# Side-chain changes in a nanobody against a Burkholderiaceae integrase

The target is an integrase from Burkholderiaceae, possibly just one domain of it. Its site combines helical surface with a short strand and the adjoining loop. The binder is a 122-residue nanobody (VHH).

Target sequence: MHDDASDALSQHMIDLRTWISDWYDHAFKAGLVRPPFTVDDAIVERLEGYFKAGLTPAEGAIAFFGFVH

Starting binder: DVQLVESGGGLVQPGGSLRLSCAASGFTFSNYNMGWFRQAPGKEREFIGAINSTGGLMFYAVSEKGRFTISRDNSKNTLYLQMNSLRPEDTAVYYCAADRTFSFLLDEVDYWGQGTLVTVSS

A model of the two together, with the target as the first chain:
């Protein structure tokens, strides 16, 4: 099923939430985040940037956490 | 038999606070991501935010600006929504939802609650 540009924005937001869940799972398994973690507006903007740039959830986890310290 | 039962709705003044609960039964609550939606009269059901199955990840719709806090207590099979700084625009029926994918697509939600009415009016 591959219908199209008209669904692209709805699919983008759904894909983003699924990507963020996978991103969190990778970060948690790698010990990069301690629960609980809240995705607020500023964090969504960063994560959406990684998602749009084509990073995998694992790459996004490293990009977000791995070089803070 | 699966049930999600919301409670805590009611009439509250603008600027006030309200805490909603969603009691779950009939399924393994700790295996499900949980979310809150709302539906104002004449409008489509709107995603508010979600919390993953362990409570480790919380995601909020952009429009909420930190006024709402989602939490869960897996030992009590209960999902919560704390609502602060309430505005008349928050008047709606509030629904809890259970979903294994964290997508919270309306047609992919596994279980819905019956809803609880929140009215914000002076």
């Amino acid at each position: 099923m591959h219908d199209d540009a008209s669904d692209a924005l709805s699919q983008h937001m759904i894909d983003l939430r699924t990507w963020i869940s996978d991103w969190y799972d990778h970060a948690f398994k790698a010990g990069l985040v301690r629960p609980p973690f809240t995705v607020d507006d500023a964090i969504v903007e960063r994560l959406e940037g990684y998602f749009k740039a084509g990073l995998t959830p694992a790459e996004g986890a490293i990009a977000f956490f791995g070089f803070v310290h | 038999d699966v049930q999600l039962v919301e409670s805590g709705g009611g009439l509250v003044q603008p600027g006030g606070s309200l805490r909603l609960s969603c009691a779950a039964s009939g399924f393994t609550f700790s295996n499900y991501n949980m979310g809150w939606f709302r539906q104002a009269p004449g409008k489509e059901r709107e995603f508010i935010g979600a919390i993953n199955s362990t409570g480790g990840l919380m995601f909020y719709a952009v429009s909420e600006k930190g006024r709402f806090t989602i939490s869960r207590d897996n030992s009590k099979n209960t999902l919560y929504l704390q609502m602060n700084s309430l505005r008349p625009e928050d008047t709606a029926v509030y629904y809890c939802a259970a979903d294994r994918t964290f997508s919270f697509l309306l047609d992919e939600v596994d279980y819905w609650g019956q809803g609880t009415l929140v009215t914000v009016s002076s």

Numbering is sequential along each chain, not by an antibody scheme. All structures and outcomes here are computed, not measured in an assay.

At the start, the binder's CDR2 loop pairs its backbone with target Phe37 and Val39, while CDR3 meets target Ile14, Arg17 and Ser21 on a helix. Each design is built on the working design, the best so far, and compared with it.

## Design 1

After p.Gly56Glu and p.Thr101Asn, is the binder predicted to bind more or less avidly?

Result: Far less avidly, it seems. Binder Gly56 in CDR2 makes backbone hydrogen bonds to target Tyr24 and Phe37, while Thr101 in CDR3 only grazes target Thr18. The variant cannot be placed reliably. A charged side chain may disturb glycine's close approach, though the two changes are not separated.

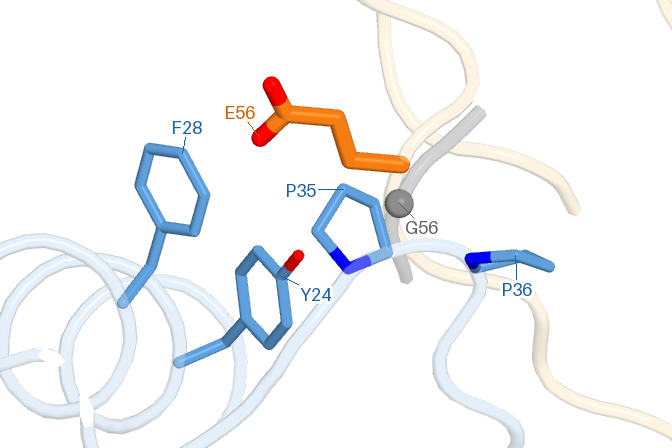
The p.Gly56Glu change, old residue gray and new orange, with target Tyr24, Phe28, Pro35 and Pro36 in blue. Dashes in these pictures mark polar contacts in a single prediction; the text follows the consensus of the predictions, so the two can differ.

## Design 2

Do p.Met58Tyr and p.Phe102Thr hurt predicted binding?

Result: Yes, severely. Binder Met58 lies against target Pro36 and Thr38 while its backbone pairs with the strand, and binder Phe102 rests on target Ser21. No dependable complex emerges with the replacements. A rigid ring might crowd the strand, or the small threonine might leave the helix uncovered.

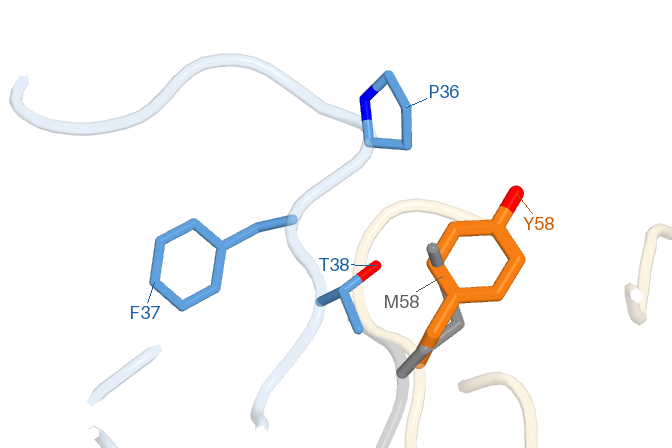
The p.Met58Tyr change with target Pro36, Phe37 and Thr38.

## Design 3

How does the variant with p.Gly56Leu and p.Ser103Leu compare with the working design in predicted affinity?

Result: It falls far short. Both original residues form backbone hydrogen bonds, Gly56 to target Tyr24 and Phe37, and Ser103 to target Arg17. Leucine could in principle keep such bonds, so its bulk may be the difficulty, but the variant's placement is too uncertain to tell.

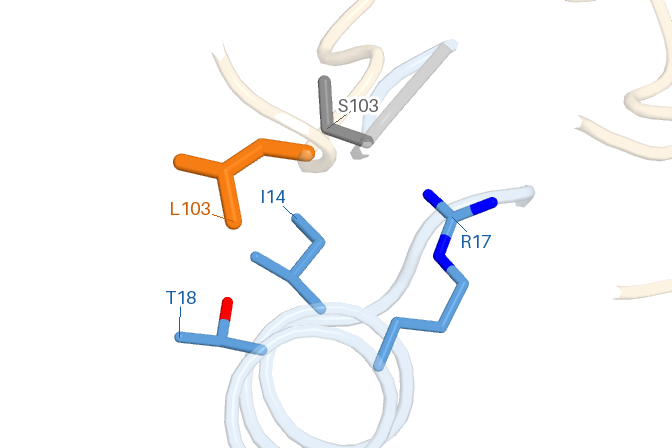
The p.Ser103Leu change with target Ile14, Arg17 and Thr18.

## Design 4

With p.Leu57Val and p.Phe104Tyr, is binding expected to be tighter or weaker?

Result: Much weaker. Binder Leu57 leans on target Tyr24, and binder Phe104 just brushes target Arg17. The new contacts cannot be read with confidence. Valine is shorter than leucine and may not reach the target's ring, although the hydroxyl added at binder position 104 could also matter.

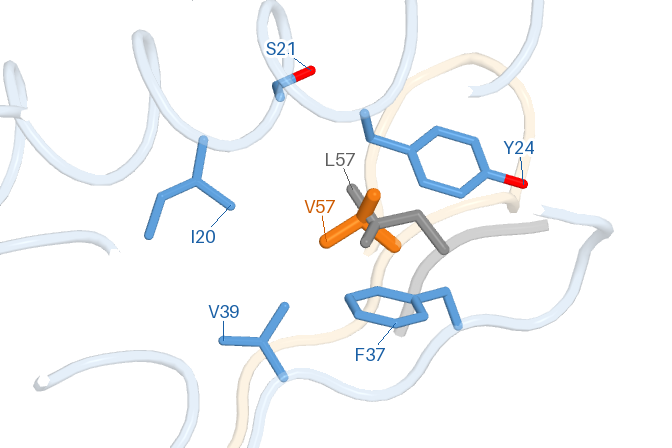
The p.Leu57Val change with target Ile20, Ser21, Tyr24, Phe37 and Val39.

## Design 5

Do p.Asn52Val and p.Phe104Tyr impair modelled binding?

Result: Yes, greatly. Binder Asn52 in CDR2 and Phe104 in CDR3 only skim target Tyr24 and Arg17, respectively, yet the variant finds no convincing position on the target. Such light contacts do not explain the loss. The tyrosine is shared with Design 4 but appears alone in neither.

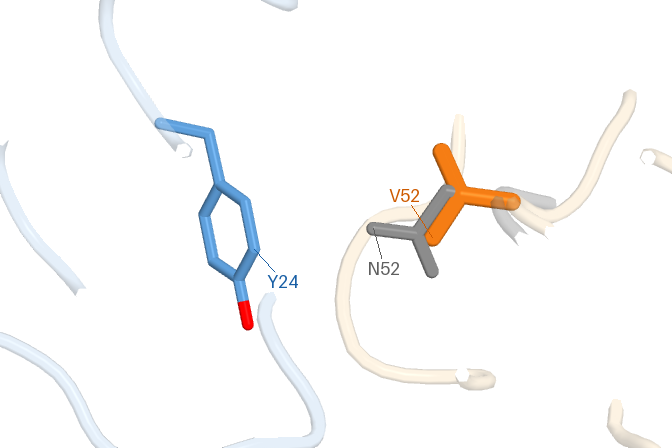
The p.Asn52Val change with target Tyr24.

## Design 6

How does predicted affinity with p.Leu57Val and p.Phe59Ile compare with that of the working design?

Result: It is far lower. Binder Phe59 nestles among target Arg17, Ile20, Val39 and Val44, while binder Leu57 meets target Tyr24. Both replacements are hydrophobic but smaller, and no trustworthy arrangement results. They plausibly underfill the space between helix and strand.

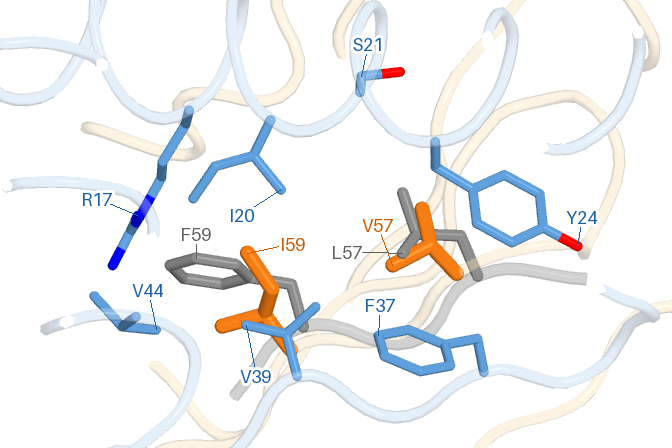
The p.Phe59Ile and p.Leu57Val changes with target Arg17, Ile20, Tyr24, Val39 and Val44.

## Design 7

After p.Gly56Asn and p.Leu105Phe, is the binder expected to hold the target more or less avidly?

Result: Much less avidly. Binder Gly56 bonds to target Tyr24 and Phe37, and Leu105 in CDR3 sits against target Ile14. The variant has no well-defined docking position. Added bulk at either site could be responsible, as could the loss of glycine's backbone freedom.

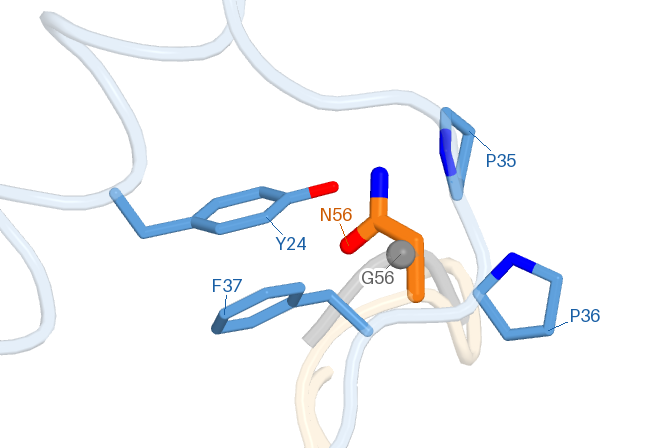
The p.Gly56Asn change with target Tyr24, Pro35, Pro36 and Phe37.

## Design 8

Do p.Met58Ile and p.Leu105Met hurt predicted binding?

Result: No, they help greatly, and both enter the working design. Binder Ile58 gives up methionine's packing against target Pro36 and Thr38 but keeps the backbone bonds to target Phe37 and Val39. Binder Met105 touches target Ile14 as leucine does, and binder Leu57 gains contact with target Ile20.

Isoleucine branches close to the backbone and favors an extended strand, so it may steady the pairing and seat its neighbor better. The flexible methionine at position 105 may contribute too, and neither change can take sole credit.

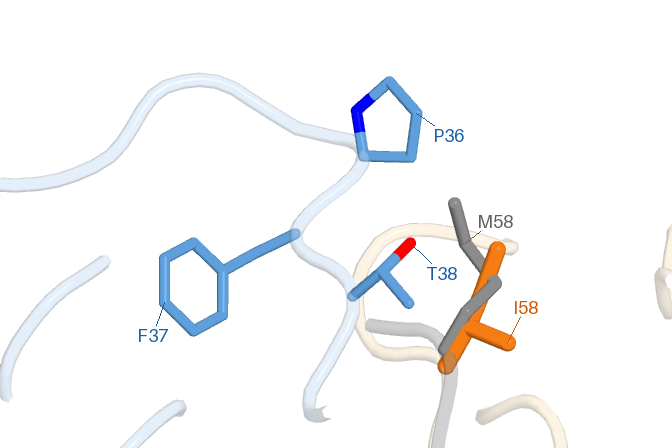
The p.Met58Ile change with target Pro36, Phe37 and Thr38.

## Design 9

How does the variant with p.Gly56Trp and p.Phe59Tyr compare with the working design in computed affinity?

Result: It falls far short. Binder Trp56 lies against target Tyr24, Phe28 and Pro35 and keeps the bond to target Phe37, but loses glycine's hydrogen bond to Tyr24. Binder Tyr59 retains phenylalanine's partners, while binder Leu57 leaves target Ile20. The tryptophan may displace the loop, or the new hydroxyl may suit a largely nonpolar pocket poorly.

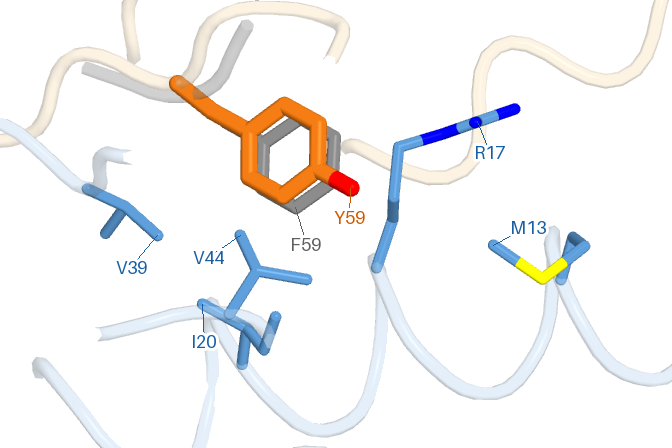
The p.Phe59Tyr change with target Met13, Arg17, Ile20, Val39 and Val44.

## Design 10

After p.Gly56Met and p.Leu57Glu, is modelled binding stronger or weaker?

Result: Far weaker. In the working design, Gly56 bonds to target Tyr24 and Phe37, and Leu57 covers target Ile20 and Tyr24. The variant yields no reliable complex. Burying glutamate's charge on that hydrophobic patch is probably costly, and methionine may crowd the glycine site.

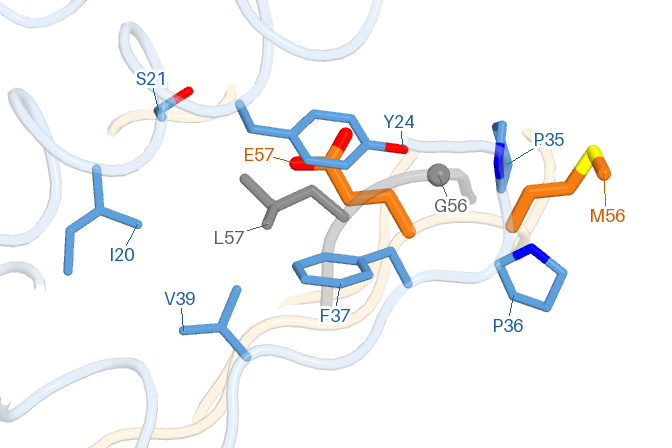
The p.Gly56Met and p.Leu57Glu changes with target Ile20, Tyr24, Pro35 and Phe37.

## Design 11

Do p.Asn33Asp and p.Leu57Phe impair predicted binding?

Result: Yes, they weaken it. Binder position 33 in CDR1 has no lasting target contact before or after. Binder Phe57 keeps target Ile20 and Tyr24 and adds Ser21, Phe37 and Val39, while binder Phe104 gains a backbone hydrogen bond to target Arg17. These gains do not explain the decline; ring crowding or an indirect effect of the new charge might.

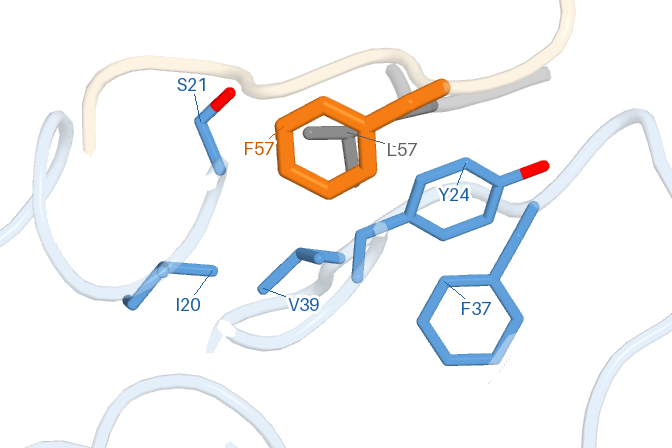
The p.Leu57Phe change with target Ile20, Ser21, Tyr24, Phe37 and Val39.

## Design 12

Where do p.Gly56Asn and p.Phe102Asn leave expected affinity, relative to the working design?

Result: Far below it. One asparagine replaces the glycine bonded to target Tyr24 and Phe37, and the other replaces the ring lying over target Ser21. The resulting placement is uncertain. A small polar amide may be too much side chain at the first site and too little at the second.

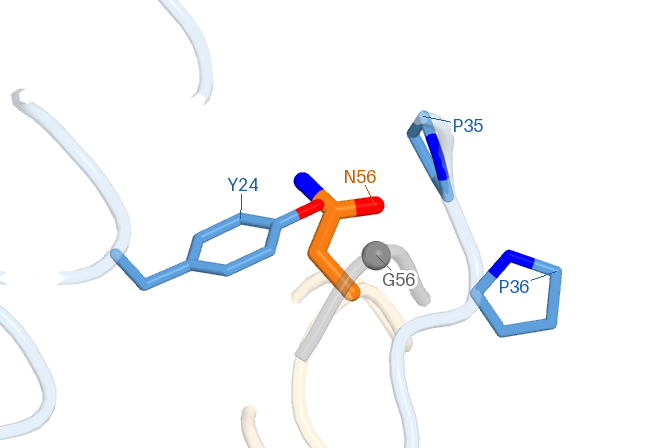
The p.Gly56Asn change with target Tyr24, Pro35 and Pro36.

## Design 13

After p.Met105Gly and p.Leu106Glu, is the binder predicted to bind more or less avidly?

Result: More avidly, it seems, and both changes are carried forward. Binder Gly105 only grazes target Ile14, where methionine rests against it, but binder Ser103 now takes up packing there. Binder position 106 makes no steady target contact as leucine or glutamate.

Glycine may let CDR3 settle differently against the helix, and glutamate may suit a position facing water. Their separate contributions are unknown.

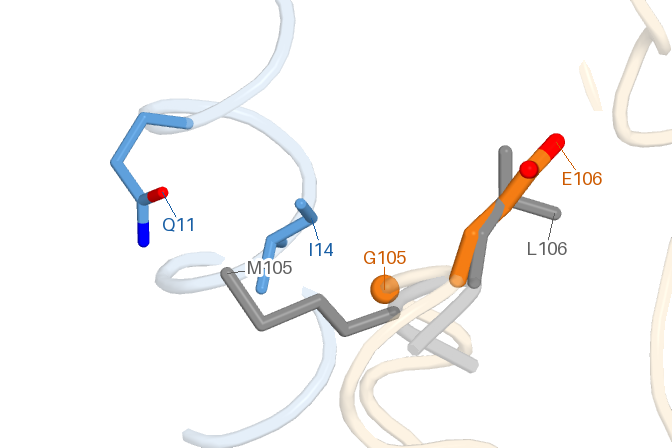
The p.Met105Gly and p.Leu106Glu changes with target Gln11 and Ile14.

## Design 14

Do p.Thr101Gln and p.Ser103Trp hurt computed binding?

Result: Yes, by a wide margin. Binder Gln101 loses threonine's faint contact with target Thr18 and Ser21. Binder Trp103 keeps the backbone bond to target Arg17 but lies against Arg17 and Thr18 instead of Ile14. Binder Leu57 and Phe102 also lose their packing with target Ile20 and Arg17, respectively, suggesting a shift that reaches both loops.

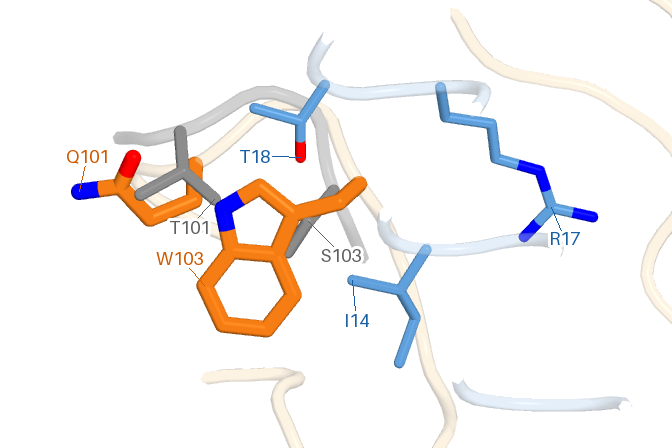
The p.Ser103Trp and p.Thr101Gln changes with target Ile14, Arg17 and Thr18.

## Design 15

How does the variant with p.Gly56Tyr and p.Thr101Ser compare with the working design in predicted affinity?

Result: It falls short. Binder Tyr56 stays bonded to target Phe37 but trades the hydrogen bond to target Tyr24 for packing against Tyr24, Phe28 and Pro35. Binder Ser101 still brushes target Thr18, though no longer Ser21. As in Design 9, binder Leu57 leaves target Ile20, so a ring at position 56 may gain contacts at its neighbor's expense.

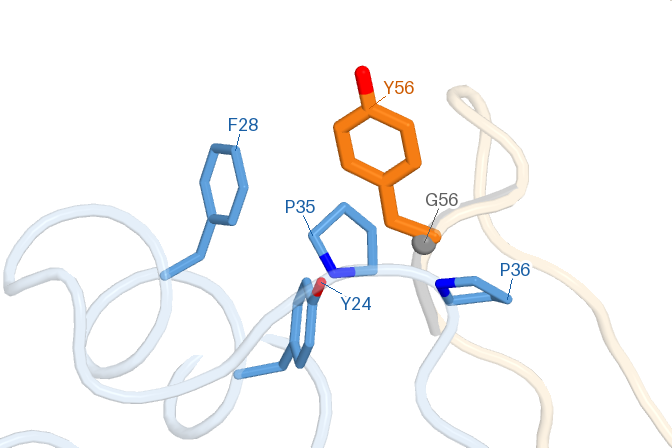
The p.Gly56Tyr change with target Tyr24, Phe28, Pro35 and Pro36.

## Design 16

With p.Ser53Trp and p.Gly105Arg, is binding expected to be tighter or weaker?

Result: Weaker. Binder position 53 in CDR2 has no persistent target contact in either form, while binder Arg105 presses on target Ile14, which glycine hardly reaches. The contacts leave the loss unexplained. Reduced loop freedom, the added charge or tryptophan's bulk could each play a part.

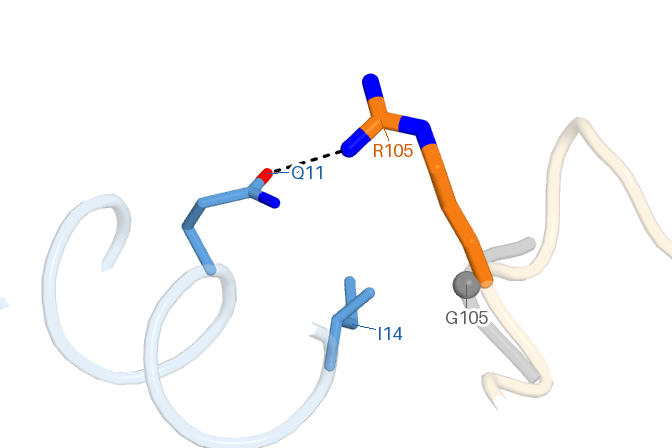
The p.Gly105Arg change with target Gln11 and Ile14.

## Design 17

Do p.Leu57Trp and p.Phe104Trp hurt modelled binding?

Result: Yes, severely. Binder Trp57 spreads beyond target Ile20 and Tyr24 to Ser21, Phe37 and Val39, and binder Trp104 turns a glancing contact with target Arg17 into a close one. Meanwhile, binder Phe102 loses its packing with target Arg17, as does binder Ser103 with target Ile14. The larger rings may push CDR3 out of its seat.

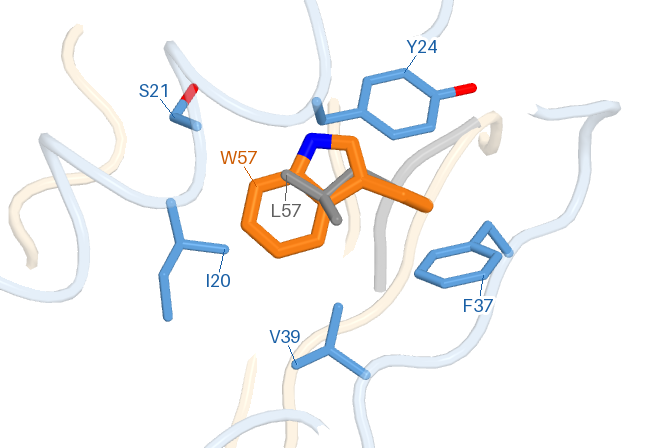
The p.Leu57Trp change with target Ile20, Ser21, Tyr24, Phe37 and Val39.

## Which design ranks highest?

Design 13 does, carrying p.Met58Ile, p.Leu105Gly and p.Leu106Glu relative to the start. Its predicted binding is far better than the starting binder's, and its interface is modelled with confidence.

Final binder: DVQLVESGGGLVQPGGSLRLSCAASGFTFSNYNMGWFRQAPGKEREFIGAINSTGGLIFYAVSEKGRFTISRDNSKNTLYLQMNSLRPEDTAVYYCAADRTFSFGEDEVDYWGQGTLVTVSS

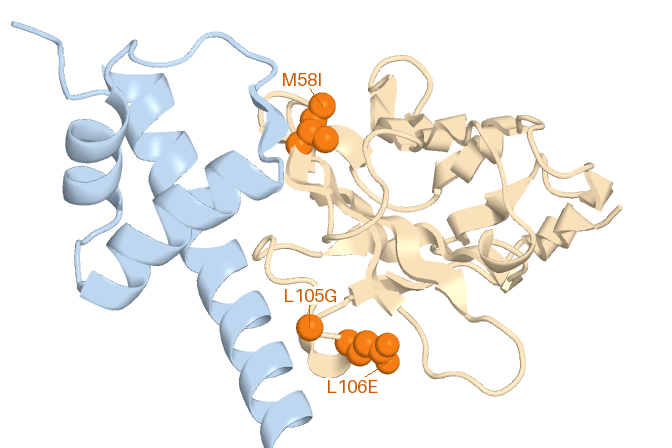
The whole final complex, target pale blue and binder pale orange, with side chains that differ from the start as orange spheres.

## What does this target want from a binder?

Because the changes come in pairs, preferences at single positions are inferences. In CDR2, the predictions favor backbone pairing with the target strand. Binder Gly56 bonds to target Tyr24 and Phe37, and the branched binder Ile58 to target Phe37 and Val39. A medium-sized hydrophobic Leu57 covers target Ile20 and Tyr24, while the nonpolar ring of binder Phe59 sits among target Arg17, Ile20, Val39 and Val44.

In CDR3, they favor aromatic Phe102 over target Arg17 and Ser21, and small Ser103 touching target Ile14 and bonding to Arg17, supported by the Gly105 and Glu106 pair. Framework Phe47 and Tyr60 meet target Arg17 and Thr38, respectively, but are never varied.

The predictions disfavor every tested design that puts a side chain at binder position 56, makes 57 shorter, charged or aromatic, alters the rings at 59, 102 or 104, or enlarges 103. They favor preserving the fit of both loops over adding contacts with bigger side chains.